The target is a tetratricopeptide repeat-containing protein from Gammaproteobacteria: MDLQDFNGDGLYFDEPQSAALDRLLAAAAEQYAEGGAEPPLLAAQALAPDNLSVLVGLYRFYYYQHRYQDALHIALRVMAVVGPRLGLPADWRHIDQDALVMAAARGIGLLRFHLLALKGAGYLCLRLGRFEQGKAMLVKVVELDTDNRLGARLLLDVLAANNAEIVTFPIAATAETRP

The starting binder is a nanobody: QVQLVESGGGLVQAGGSLRLSCAASGRIDGIYLIGWFRQAQGKEREFVATILISDGSAYYTNSVKGRFTISRDDATNTVYLQMNSLKPEDTAIYYCAALRKVTPDDDDPGIVTGYWGQGTQVTVSS

The site is mostly helical. The nanobody's framework, CDR1 and CDR2 meet a largely nonpolar surface around target Pro39, Pro40, Leu42, Ala43 and Leu47, while CDR3 reaches toward target His73, Leu76 and Gln133. Numbering is sequential along each chain, and every mutation is in the binder. All structures and binding effects here are computed, not measured.

Is predicted binding preserved, improved or reduced by tyrosine 32 to arginine, leucine 52 to phenylalanine, tyrosine 59 to phenylalanine and aspartate 107 to glutamate? Greatly reduced. Originally, Tyr32 hydrogen-bonds to target Gln45, Tyr59 rests on target Pro39 and Pro40, and Asp107 hydrogen-bonds to target Gln133. The candidate has no reliable placement, so no single mutation can be blamed.

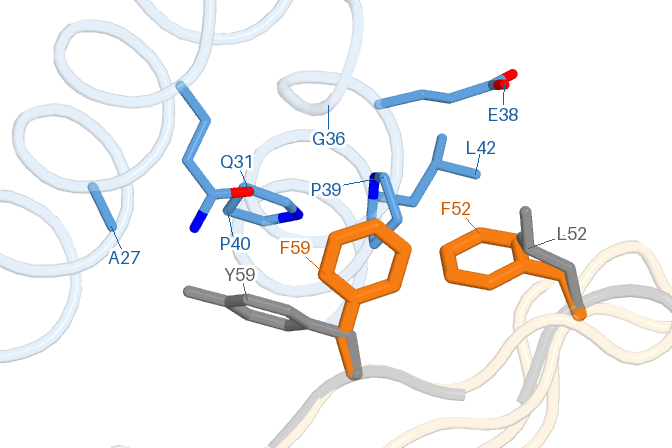
Tyrosine 59 and leucine 52 to phenylalanine, overlaid on the earlier pose near target Glu38, Pro39 and Pro40, with old side chains gray, new ones orange and target residues blue. Here and below, any dashes link polar atoms that lie close in one sampled model; the text goes by what most predictions agree on, which may be fewer bonds.

Do glycine 110 to alanine and isoleucine 111 to threonine tend to improve or spoil modelled binding? They improve it, giving a new running best. Gly110 only grazes target Arg77. Ala110 also brushes target His73, and Thr111 brushes Arg77, but such faint contacts hardly explain the gain.

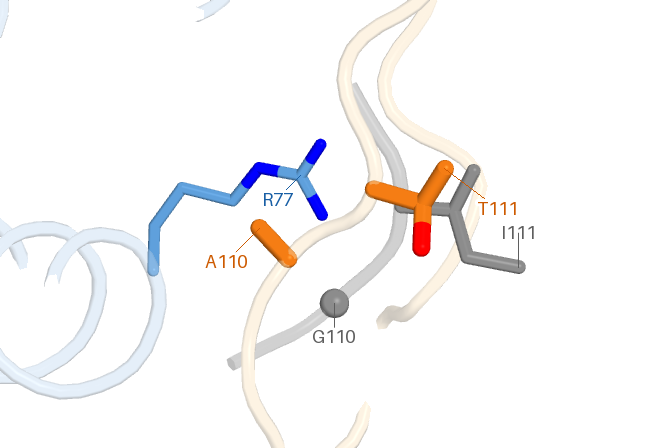
Glycine 110 to alanine and isoleucine 111 to threonine, with target Arg77.

Is the leucine 52 to phenylalanine variant a stronger predicted binder? No, it is much weaker. Leu52 lies just within reach of target Leu42, and with phenylalanine no dependable pose emerges. The rigid ring may not fit, and this mutation could account for the first candidate's result.

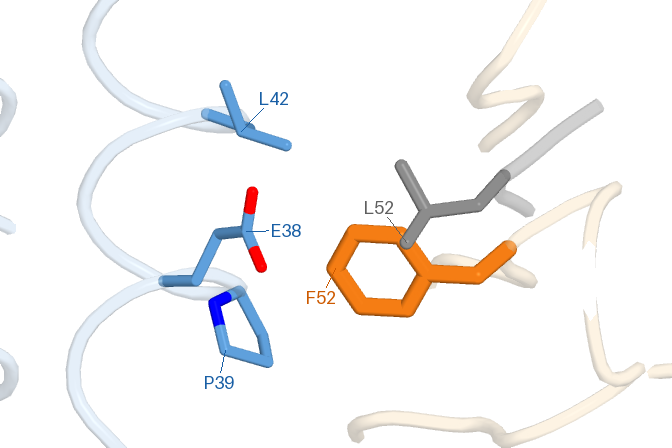
Leucine 52 to phenylalanine, with target Glu38, Pro39 and Leu42.

What happens to predicted binding with leucine 33 to valine and threonine 111 to aspartate? It falls sharply. Leu33 sits against target Leu42 and Thr111 skims target Arg77, whereas the candidate's position is uncertain. Valine may be too short, though the new charge could also be responsible.

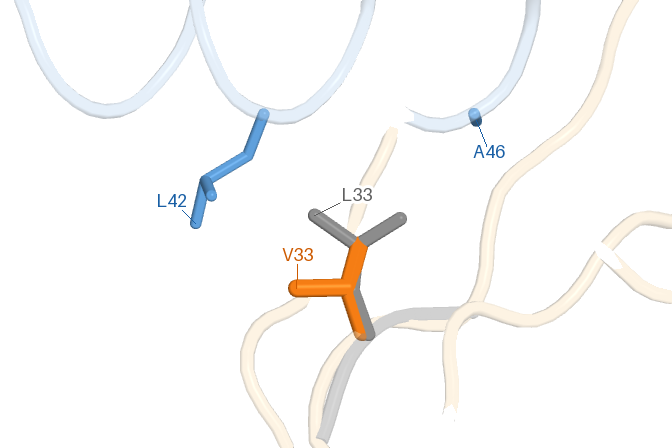
Leucine 33 to valine, overlaid on the earlier pose with target Leu42 and Ala46.

Would leucine 99 to glycine with proline 109 to leucine help or harm computed binding? They harm it badly. Leu99 covers target Gln45 and Ala46, and Pro109 meets target Leu76 and Ala80. The candidate cannot be placed with confidence, perhaps because both mutations make CDR3 more flexible.

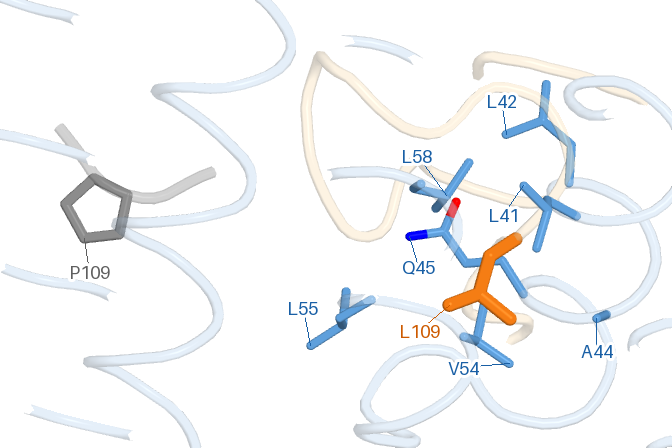
Proline 109 to leucine, overlaid on the earlier pose with target Leu41, Leu42 and Gln45.

Does tyrosine 59 to serine make a stronger predicted binder? No, a far weaker one. The tyrosine spans target Pro39 and Pro40, while serine reaches only Pro39, and binder Thr50 loses target Ala43. Aromatic rings stack well on proline, which probably explains the cost.

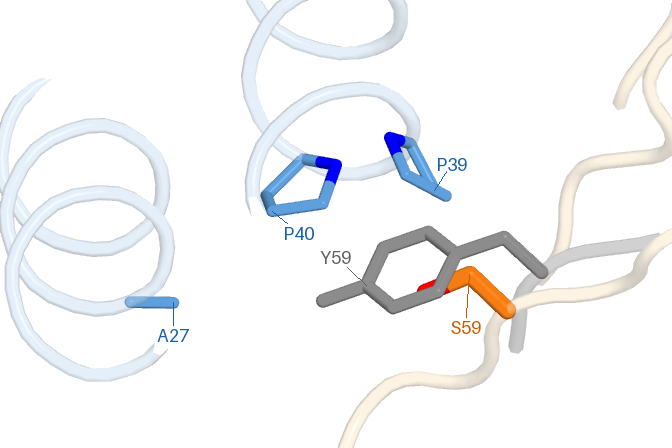
Tyrosine 59 to serine, with target Ala27, Pro39 and Pro40.

How does modelled binding respond to valine 102 to aspartate and glycine 114 to threonine? It improves, and this becomes the running best. Gly114 scarcely reaches target Pro49, but threonine nestles against target Ala46 and hydrogen-bonds to its backbone. Position 102 makes no lasting contact either way, so Thr114 is the likelier contributor, though it is not tested alone.

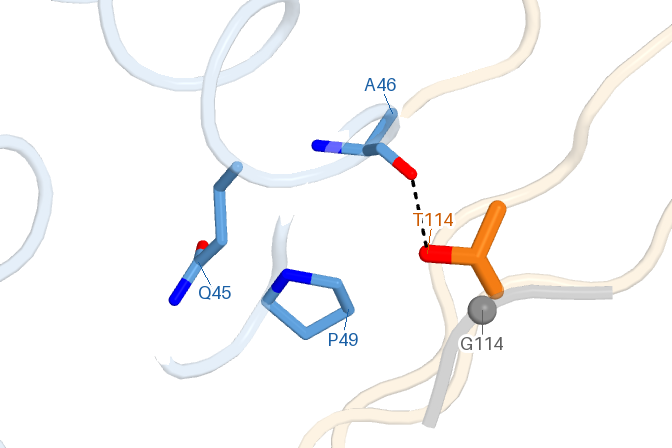
Glycine 114 to threonine, with target Gln45, Ala46 and Pro49.

Does aspartate 107 to valine tend to improve or spoil predicted binding? It seems to do neither, so the running best stands. A salt bridge to target Arg130 gives way to packing against target Gln133, suggesting that the charge pair is dispensable.

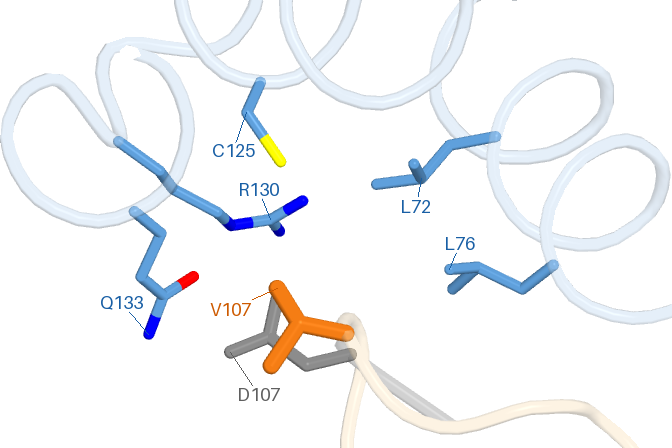
Aspartate 107 to valine, with target Leu76, Arg130 and Gln133.

Is the leucine 33 to isoleucine variant expected to bind more strongly? No, about as well, and leucine stays. Both side chains lean on target Leu42, consistent with their matching size and hydrophobicity.

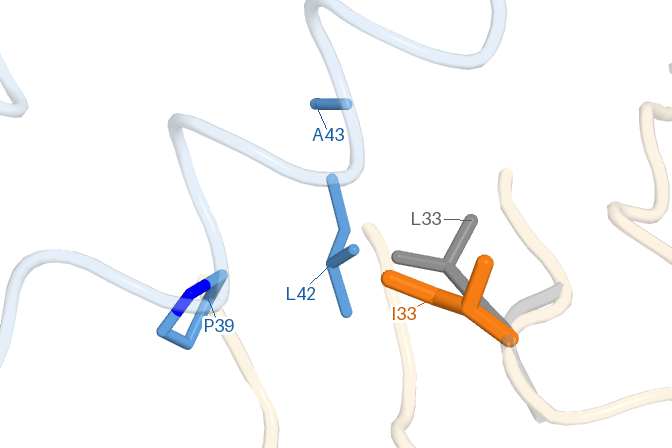
Leucine 33 to isoleucine, with target Pro39, Leu42 and Ala43.

Is predicted binding preserved when leucine 33 to isoleucine comes with aspartate 108 to phenylalanine? No, it is greatly reduced. Ile33 still meets target Leu42, but the backbone hydrogen bond from position 108 to target His73 disappears, and the ring only skims target Leu76. Binder Asp106 also leaves target Gln69. Since isoleucine alone is neutral, phenylalanine is the probable cause.

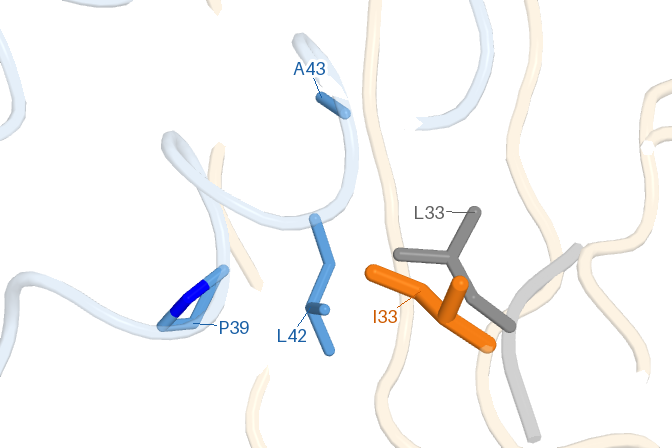
Leucine 33 to isoleucine in this candidate, with target Pro39, Leu42 and Ala43.

Do threonine 103 to isoleucine and threonine 114 to alanine help or hurt modelled binding? Apparently neither, and they are not kept. Position 103 still touches target His73. Ala114 stays against target Ala46 without the hydrogen bond, so simple packing may be enough there.

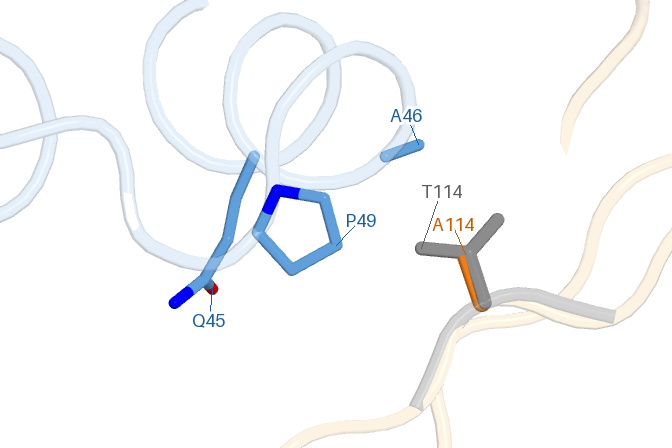
Threonine 114 to alanine, with target Gln45, Ala46 and Pro49.

Is the tyrosine 32 to arginine variant a stronger predicted binder? Yes, and it becomes the running best. Arginine gives up the hydrogen bond to target Gln45 and most of the contact with target Leu42. However, binder Leu33 and Thr50 gain target Pro39, and binder Leu52 gains target Glu38. The benefit may come from the neighbouring loops settling differently.

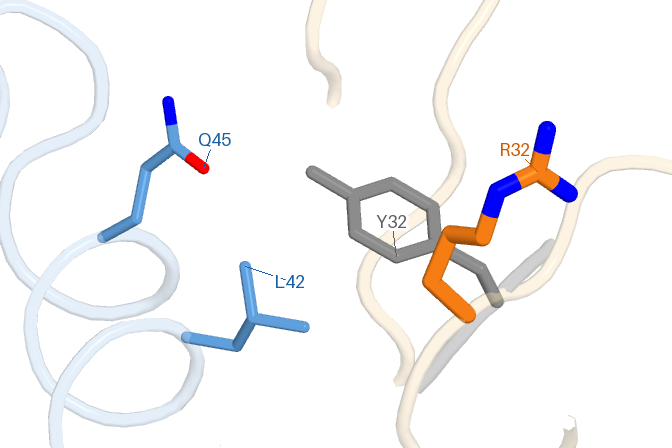
Tyrosine 32 to arginine, with target Leu42 and Gln45.

Is computed binding preserved, improved or reduced following aspartate 107 to tyrosine? Preserved, so the running best is unchanged. The aspartate now only grazes target Leu76 and Gln133, while tyrosine lies against target Cys125, Arg130 and Gln133. Extra contact here brings no evident benefit.

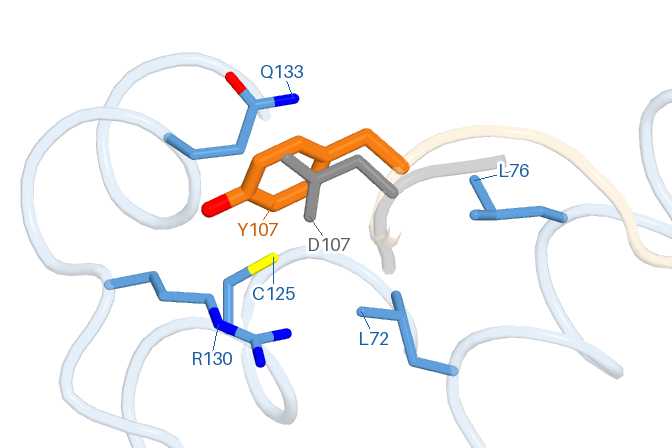
Aspartate 107 to tyrosine, with target Cys125, Arg130 and Gln133.

Would tyrosine 59 to leucine, leucine 99 to tyrosine, lysine 101 to asparagine and threonine 103 to tyrosine improve or spoil predicted binding? They spoil it severely. Tyr99 adds a hydrogen bond to target Gln45, Tyr103 reaches target His73, and position 101 remains unengaged. But position 59 loses target Ala27 and Gln31, and binder Thr50 and Leu52 leave target Pro39. Disturbing CDR2 may outweigh the additions.

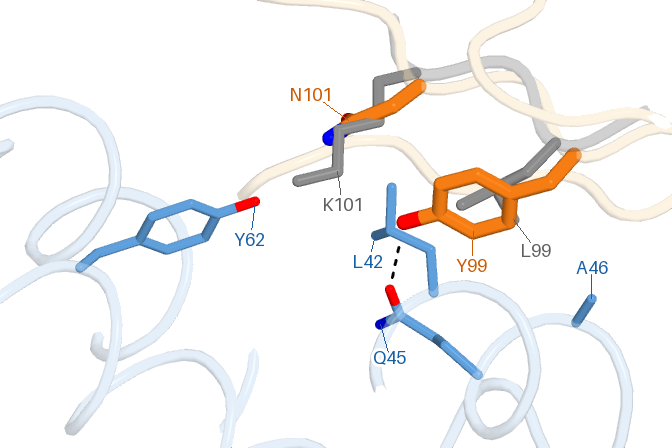
Leucine 99 to tyrosine and lysine 101 to asparagine, with target Leu42, Gln45, Ala46 and Tyr62.

Does valine 112 to threonine give a stronger modelled binder? No, a comparable one, and it is set aside. The two similarly shaped side chains both rest on target Gln45. Binder Lys101 gains a hydrogen bond to target His73 as binder Asp108 loses one.

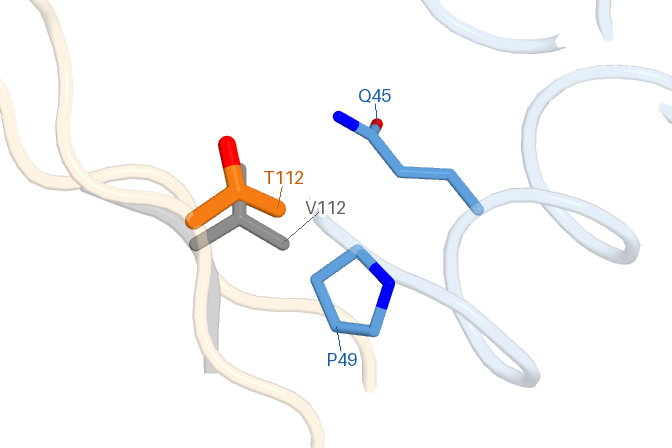
Valine 112 to threonine, with target Gln45 and Pro49.

What becomes of predicted binding with arginine 32 to serine, threonine 50 to serine, tyrosine 59 to phenylalanine and threonine 103 to serine? It is preserved, and the running best remains. Position 32 still grazes target Leu42, position 50 loosens from target Pro39, and position 103 stays unengaged. Phe59 covers target Pro39 and Pro40, suggesting that the ring matters more than the hydroxyl.

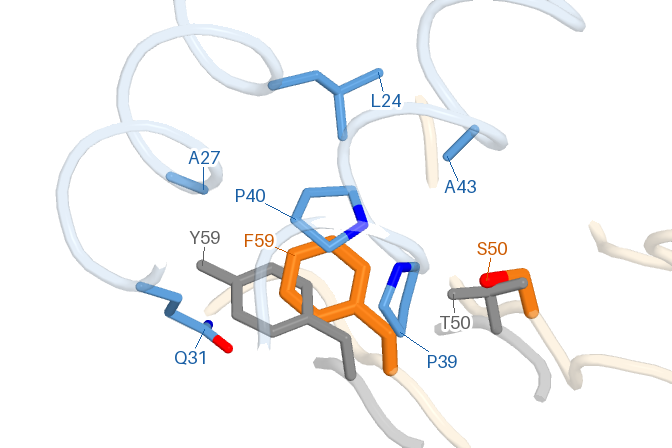
Tyrosine 59 to phenylalanine and threonine 50 to serine, with target Pro39, Pro40 and Ala43.

Do tyrosine 59 to arginine, threonine 103 to valine, aspartate 107 to asparagine and threonine 114 to aspartate help or harm computed binding? They harm it greatly, leaving no trustworthy pose. Removing the ring from target Pro40 and putting a charge beside target Ala46 are both plausible causes, since positions 103 and 107 have little contact to lose.

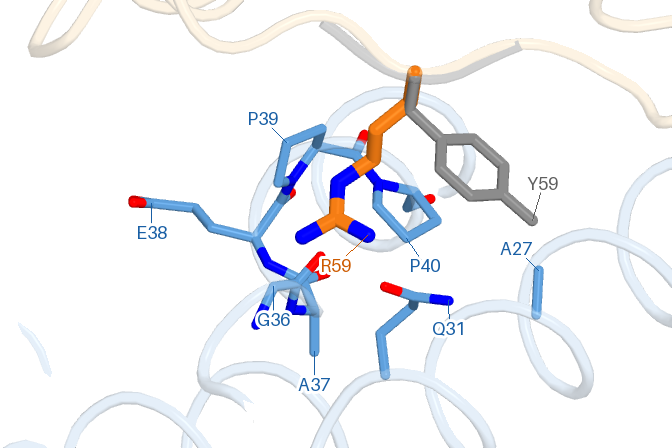
Tyrosine 59 to arginine, overlaid on the earlier pose with target Gln31, Pro39 and Pro40.

Is the candidate with aspartate 29 to phenylalanine, lysine 101 to tryptophan, proline 109 to isoleucine and valine 112 to threonine a stronger predicted binder? Yes, and it becomes the running best. Where lysine has no lasting contact, Trp101 fits among target Leu42, Tyr62, Asp70, His73 and Ile74 and hydrogen-bonds to target Gln45. Thr112 adds packing on target Arg77 and a hydrogen bond to His73, and binder Arg32 forms a salt bridge with Asp70. Position 29 stays clear of the target, and position 109 loses its contacts. The broad indole ring is the likeliest source of the gain, but no candidate isolates it.

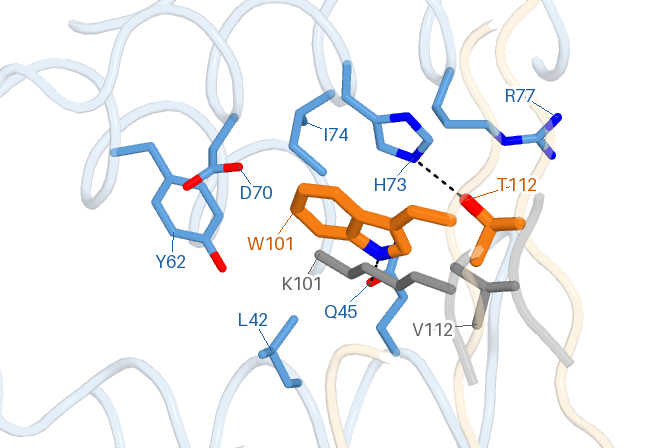
Lysine 101 to tryptophan and valine 112 to threonine, with target Gln45, Tyr62, His73 and Arg77.

That candidate is the best overall, with a confidently modelled interface and far better predicted binding than the start: QVQLVESGGGLVQAGGSLRLSCAASGRIFGIRLIGWFRQAQGKEREFVATILISDGSAYYTNSVKGRFTISRDDATNTVYLQMNSLKPEDTAIYYCAALRWDTPDDDDIATTTTYWGQGTQVTVSS

It carries Phe29, Arg32, Trp101, Asp102, Ile109, Ala110, Thr111, Thr112 and Thr114.

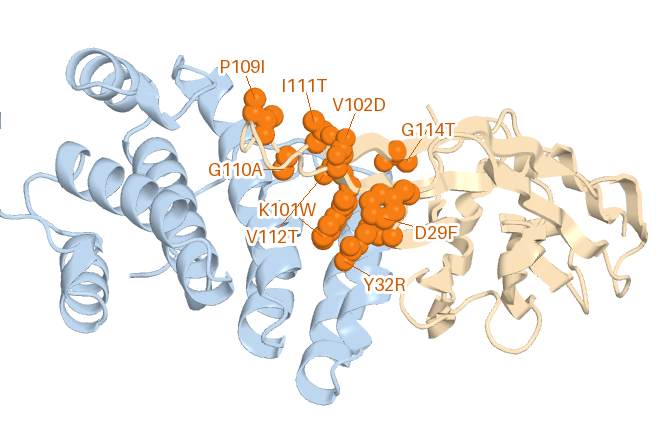
The final complex, with the target pale blue, the binder pale orange and side chains that differ from the start as orange spheres.

What, then, does this target want from a binder? The predictions favor an aromatic ring at 59 over target Pro39 and Pro40, leucine or isoleucine at 33 against target Leu42, and leucine at 52 and 99. Framework Phe37 and Phe47 complete the nonpolar face. In CDR3, they favor tryptophan at 101 between target Leu42 and His73, small residues at 110 and 112 beside target Arg77, and threonine or alanine at 114 against target Ala46. Arginine at 32 is preferred to tyrosine, while position 107 tolerates varied side chains. The predictions argue against phenylalanine at 52 or 108 and serine at 59. Less certainly, because these changes come only in combinations, they discourage other nonaromatic residues at 59, shorter side chains at 33 or 99, and aspartate at 111 or 114.